# Mutating a minibinder against a bacterial nitrogen fixation protein

The target is a bacterial nitrogen fixation protein.

Target sequence: MSKLCPSAQPGMDRAMVLGVVQQDGPSPVVQYLNEQLPATPEILALSAPLKPTEVFRLAATCAEHKCPHFDGADCRLATRVVKMLPTAVDSLPPCAIRKECRWHAQEGEAACRRCPEITTVSYDLSQQTRDVSGLPVMEDPVG

Starting binder: NHMTEAEKIIVKTTFKQVVRVYLQKSPEEQKAMRRTVKQQAKEHFAVFARLLKILERYDKTGDEEETQRLLRELLKSI

All structures and binding outcomes described here were predicted by computation rather than measured.

## Trial 1: T14->W

T14, in the binder's first helix, hydrogen-bonded to the backbone of target L46 and touched S47 and V55. With tryptophan there, the modelled interaction got much stronger, and the variant became the template for further mutation. W14 hydrogen-bonded to the target backbone at L46, S47 and A48, while binder E7 and V11 lost contact with L46. Broader engagement of this stretch of backbone may explain the gain.

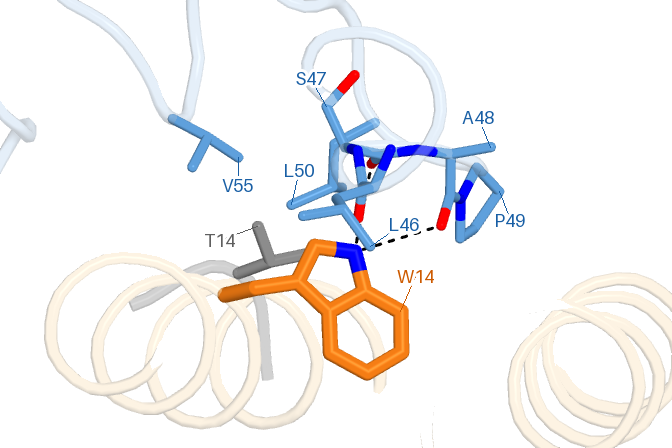
T14->W beside target L46 to L50 and V55, with the old side chain gray, the new one orange and target residues blue. Dashes in these pictures mark polar contacts in a single prediction; some don't hold up in repeat predictions, and the text doesn't count them.

## Trial 2: A6->D and V18->A

In the first helix, A6 only grazed target L33, E35 and L37, while V18 rested against L50. Computed binding fell sharply, and the template was kept. D6 formed hydrogen bonds with target N34 and the E35 backbone, but A18 made no steady contact. Lost hydrophobic packing or an acid placed near E35 could each be responsible.

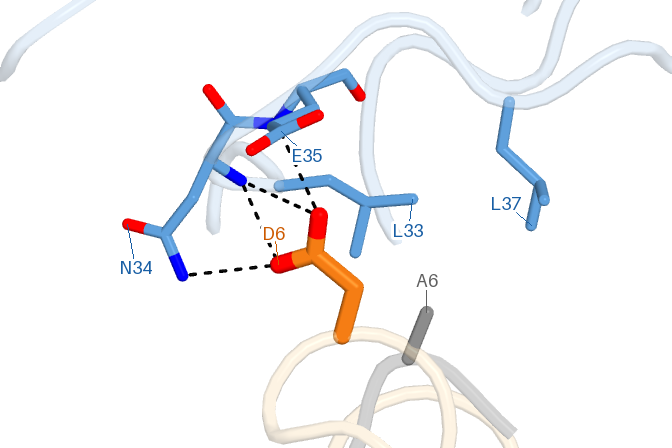
A6->D with target L33, N34, E35 and L37.

## Trial 3: Q40->M

Q40, in the second helix, hydrogen-bonded to the backbone of target A45, L46 and A48. The mutation was predicted to be strongly deleterious and was dropped. M40 merely lay against L46. Methionine has no amide, so it probably left those backbone groups without a polar partner.

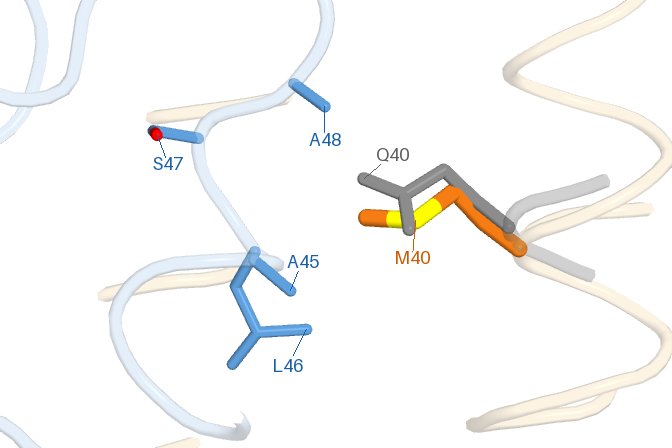
Q40->M with target A45 to A48.

## Trial 4: H44->R

H44, further along the second helix, leaned on target L46. The arginine variant scored below the template and was set aside. R44 gained a salt bridge to target E42, but binder Q40 lost its hydrogen bond to L46, and F45 and F48 lost contact with that leucine. The larger side chain may have disturbed more than the charge pair repaid.

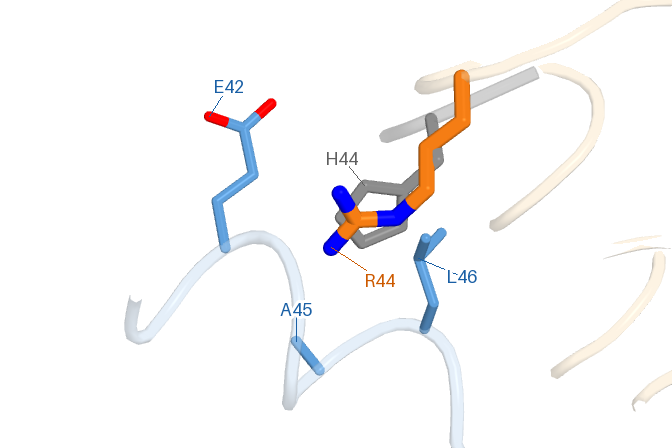
H44->R with target E42, A45 and L46.

## Trial 5: V21->K

V21, in the first helix, lay against target L50. Lysine made a far poorer predicted binder and was discarded. The complex could not be modelled reliably, but a charged side chain plausibly suits this leucine less well than valine does.

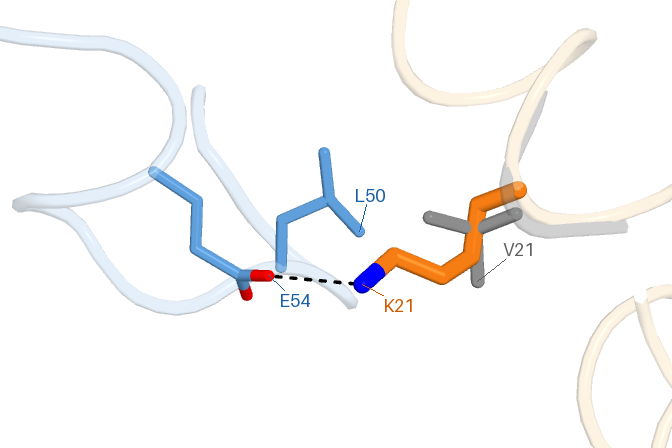
V21->K with target L50 and E54.

## Trial 6: Q17->H and T36->A

Q17, in the first helix, touched target Q23 and hydrogen-bonded to the E54 backbone; T36, in the second, contacted A48 and P49. Computed binding went up, and both mutations entered the template. H17 kept the bond to E54, added one to the backbone of target V21, and nestled against L50 and V55. A36 retained P49. A ring that combines packing with hydrogen bonding may suit this mixed surface, although neither mutation was tested alone.

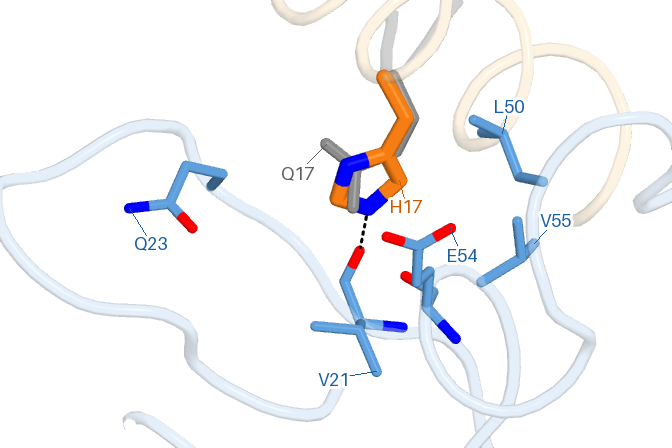
Q17->H with target V21, Q23, L50, E54 and V55.

## Trial 7: A6->S and H44->Y

Binder A6 brushed target E35 and L37, and binder H44 sat against L46. The pair scored far below the template and was not kept. S6 hydrogen-bonded to target E35 and Y44 to the L46 backbone, but binder Q40 lost its bond to A48, and F45 left L46. As with arginine, a larger residue at 44 may have unsettled its neighbours, though serine could share the blame.

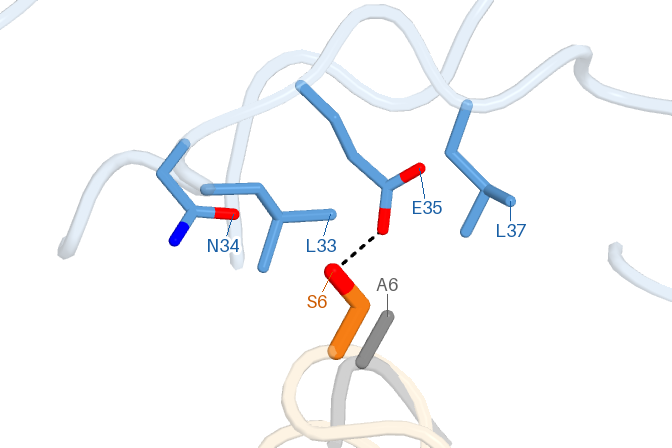
A6->S with target L33, N34, E35 and L37.

## Trial 8: Q40->I

Binder Q40 still bonded to the target backbone at A45, L46 and A48. The modelled interaction became much weaker with isoleucine, so glutamine stayed. No dependable arrangement of the complex emerged. Like methionine, isoleucine cannot reproduce the amide's hydrogen bonds, which is the likely cost.

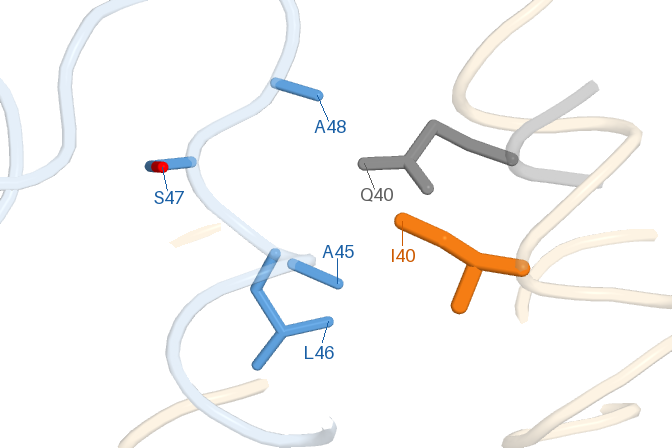
Q40->I with target A45 to A48.

## Trial 9: Q40->E

This mutation replaced the same backbone-binding glutamine with an acid of nearly identical shape. It was predicted to be highly deleterious, and the template was unchanged. The binder's placement was uncertain. Glutamate normally cannot donate hydrogen bonds to backbone carbonyls, so the results at this position together suggest a need for a donor.

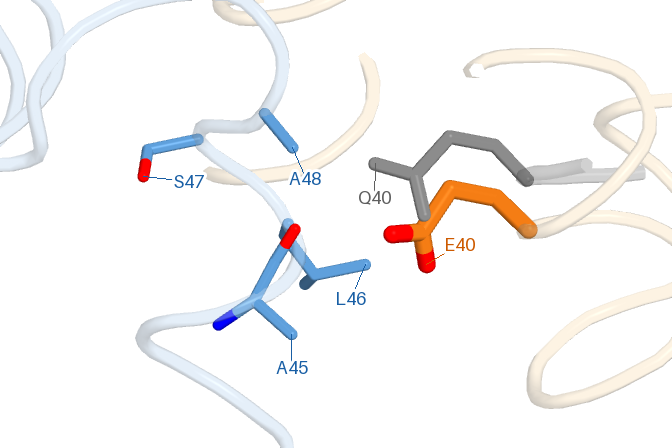
Q40->E with target A45 to A48.

## Trial 10: W14->Y and F45->I

Binder W14 engaged the target backbone from L46 to A48, and F45, in a binder loop, touched L46. Computed binding dropped steeply, and both mutations were rejected. With no trustworthy model of the complex, the loss cannot be assigned to either, although both altered residues facing L46.

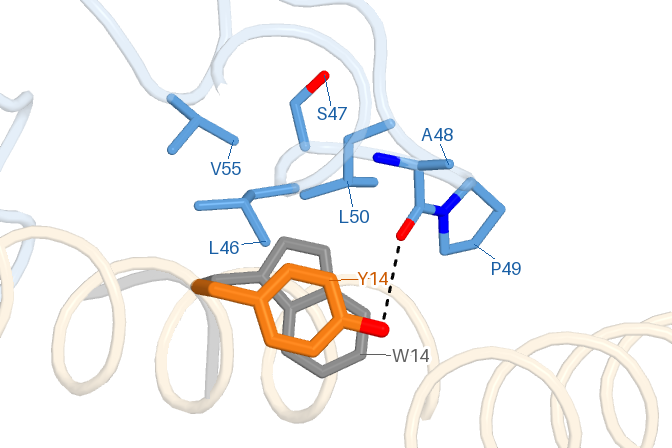
W14->Y with target L46 to L50 and V55.

## Trial 11: H17->R

Binder H17 bridged the backbones of target V21 and E54 while contacting L50 and V55. Arginine gave a much poorer predicted binder, so histidine remained. R17 touched Q23 and L50 and kept the bond to E54, but lost V21 and V55. A long, flexible side chain probably fits here less well than a compact ring.

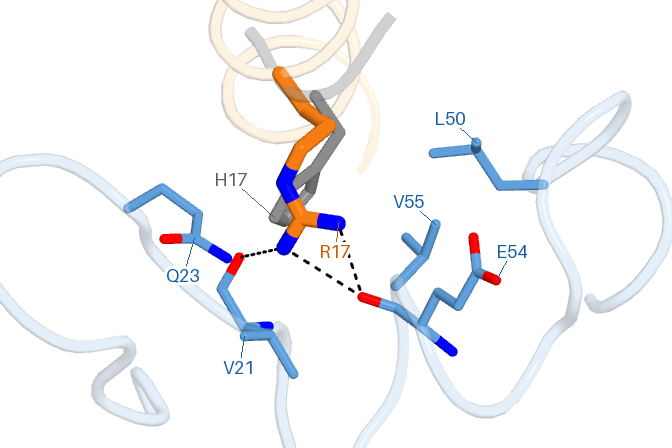
H17->R with target V21, Q23, L50, E54 and V55.

## Trial 12: R20->Q and F45->L

R20, in the first helix, lay against target Q23, and binder F45 against L46. The variant scored far below the template and was abandoned. Its binding mode was unresolved. Both aliphatic replacements of F45 had now accompanied large losses, hinting that the aromatic ring mattered, but each came with another mutation.

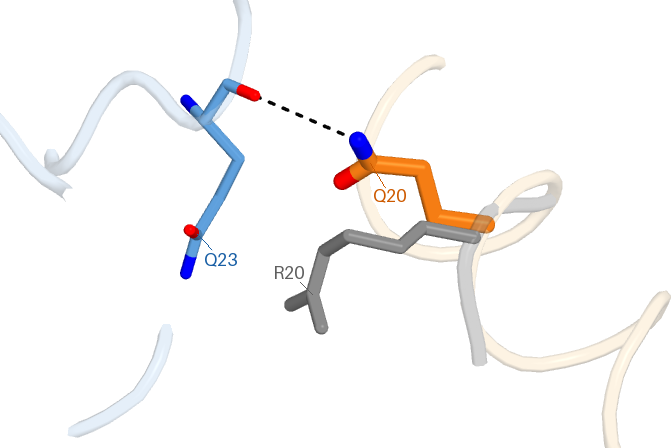
R20->Q with target Q23.

## Trial 13: I9->Q and R20->A

I9, in the first helix, contacted target V20 and L33, while binder R20 touched Q23. The modelled interaction weakened greatly, leaving the template as it was. No reliable complex was obtained. Glutamine may match those hydrophobic residues poorly, but removing the arginine could also account for the result.

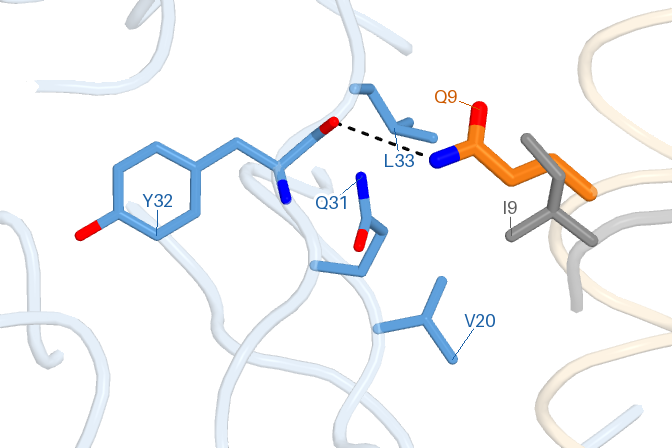
I9->Q with target V20, Q31, Y32 and L33.

## Trial 14: I10->Y and V18->L

In the first helix, I10 sat against target L46 and F56, and V18 only skimmed L50. Together the mutations were predicted to be strongly deleterious, and neither was retained. Both added bulk, so crowding is conceivable, but the model was too uncertain to show it.

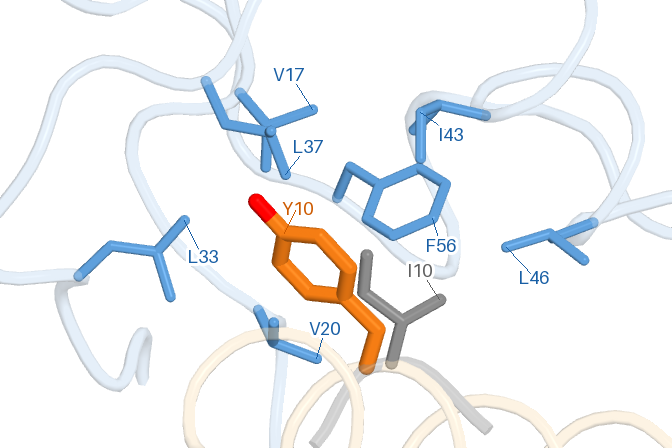
I10->Y with target V17, V20, L33, L37, I43, L46 and F56.

## Trial 15: H44->Y

Binder H44, resting on target L46, was changed to tyrosine with A6 left intact. Computed binding went far down, and histidine was kept. The binder could not be placed with confidence. Tyrosine was therefore enough to cause a large loss without the serine of trial 7, consistent with limited room at position 44.

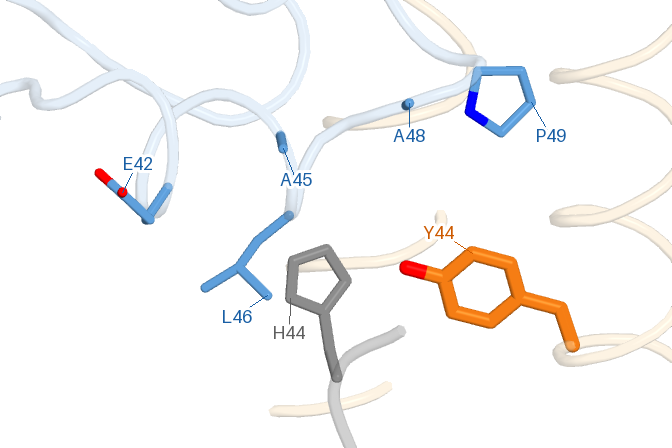
H44->Y, laid onto the earlier design's pose, with target E42, A45, L46, A48 and P49.

## Trial 16: W14->T

Binder W14 hydrogen-bonded to the target backbone from L46 to A48 and lay against S47 and A48. Restoring the original threonine made the modelled interaction stronger, and this variant became the template. T14 kept the L46 bond and the S47 contact. Binder V18 settled against target P49 and L50, and T13 reached V55, although H17 lost its bond to E54 and Q40 its bond to L46.

The contacts do not fully explain this reversal of trial 1. The template had since acquired H17 and A36, and in that setting the smaller residue may have let the helix sit closer.

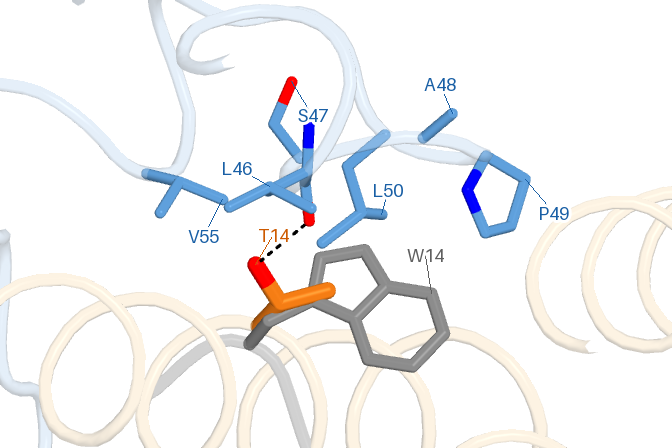
W14->T with target L46 to L50 and V55.

## The resulting design

The best design came from trial 16. It differed from the start only by Q17->H and T36->A, yet was a far better predicted binder, with a confidently modelled interface.

Final binder: NHMTEAEKIIVKTTFKHVVRVYLQKSPEEQKAMRRAVKQQAKEHFAVFARLLKILERYDKTGDEEETQRLLRELLKSI

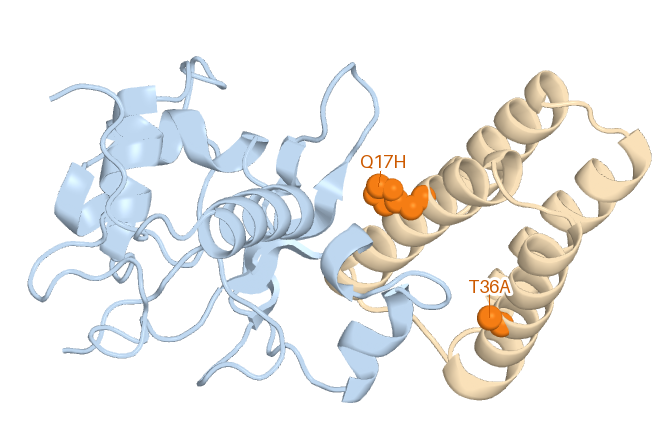
The final complex, with the target pale blue, the binder pale orange and the side chains that differ from the start as orange spheres.

## What the target wants from a binder

The predictions favor hydrophobic coverage combined with hydrogen bonds to the target's backbone. In the final model, binder I9 and I10 covered target V20, L33, L46 and F56, while V18 and V21 met L50. Binder M33, A36 and V37 surrounded target P49, and H44 and F45 rested on L46. Binder T13 and K16 supplied polar contacts to target Q22 and D24.

Single mutations gave the firmest guidance. The predictions favor glutamine's amide at binder position 40, facing the target backbone near A45, and histidine at 17, bonding to target V21 while touching L50 and V55. Position 14 bonded to the L46 backbone, but its preferred size depended on context: tryptophan in the starting design, threonine alongside H17 and A36.

The substitutions to avoid, by these predictions, are hydrophobic or acidic residues at 40, arginine at 17, lysine at 21, and residues larger than histidine at 44. Evidence for keeping A6, I9, I10, V18, R20 and F45 is weaker because they were changed only in pairs. A new hydrogen bond or salt bridge did not ensure better computed binding, particularly when existing contacts around target L46 were lost.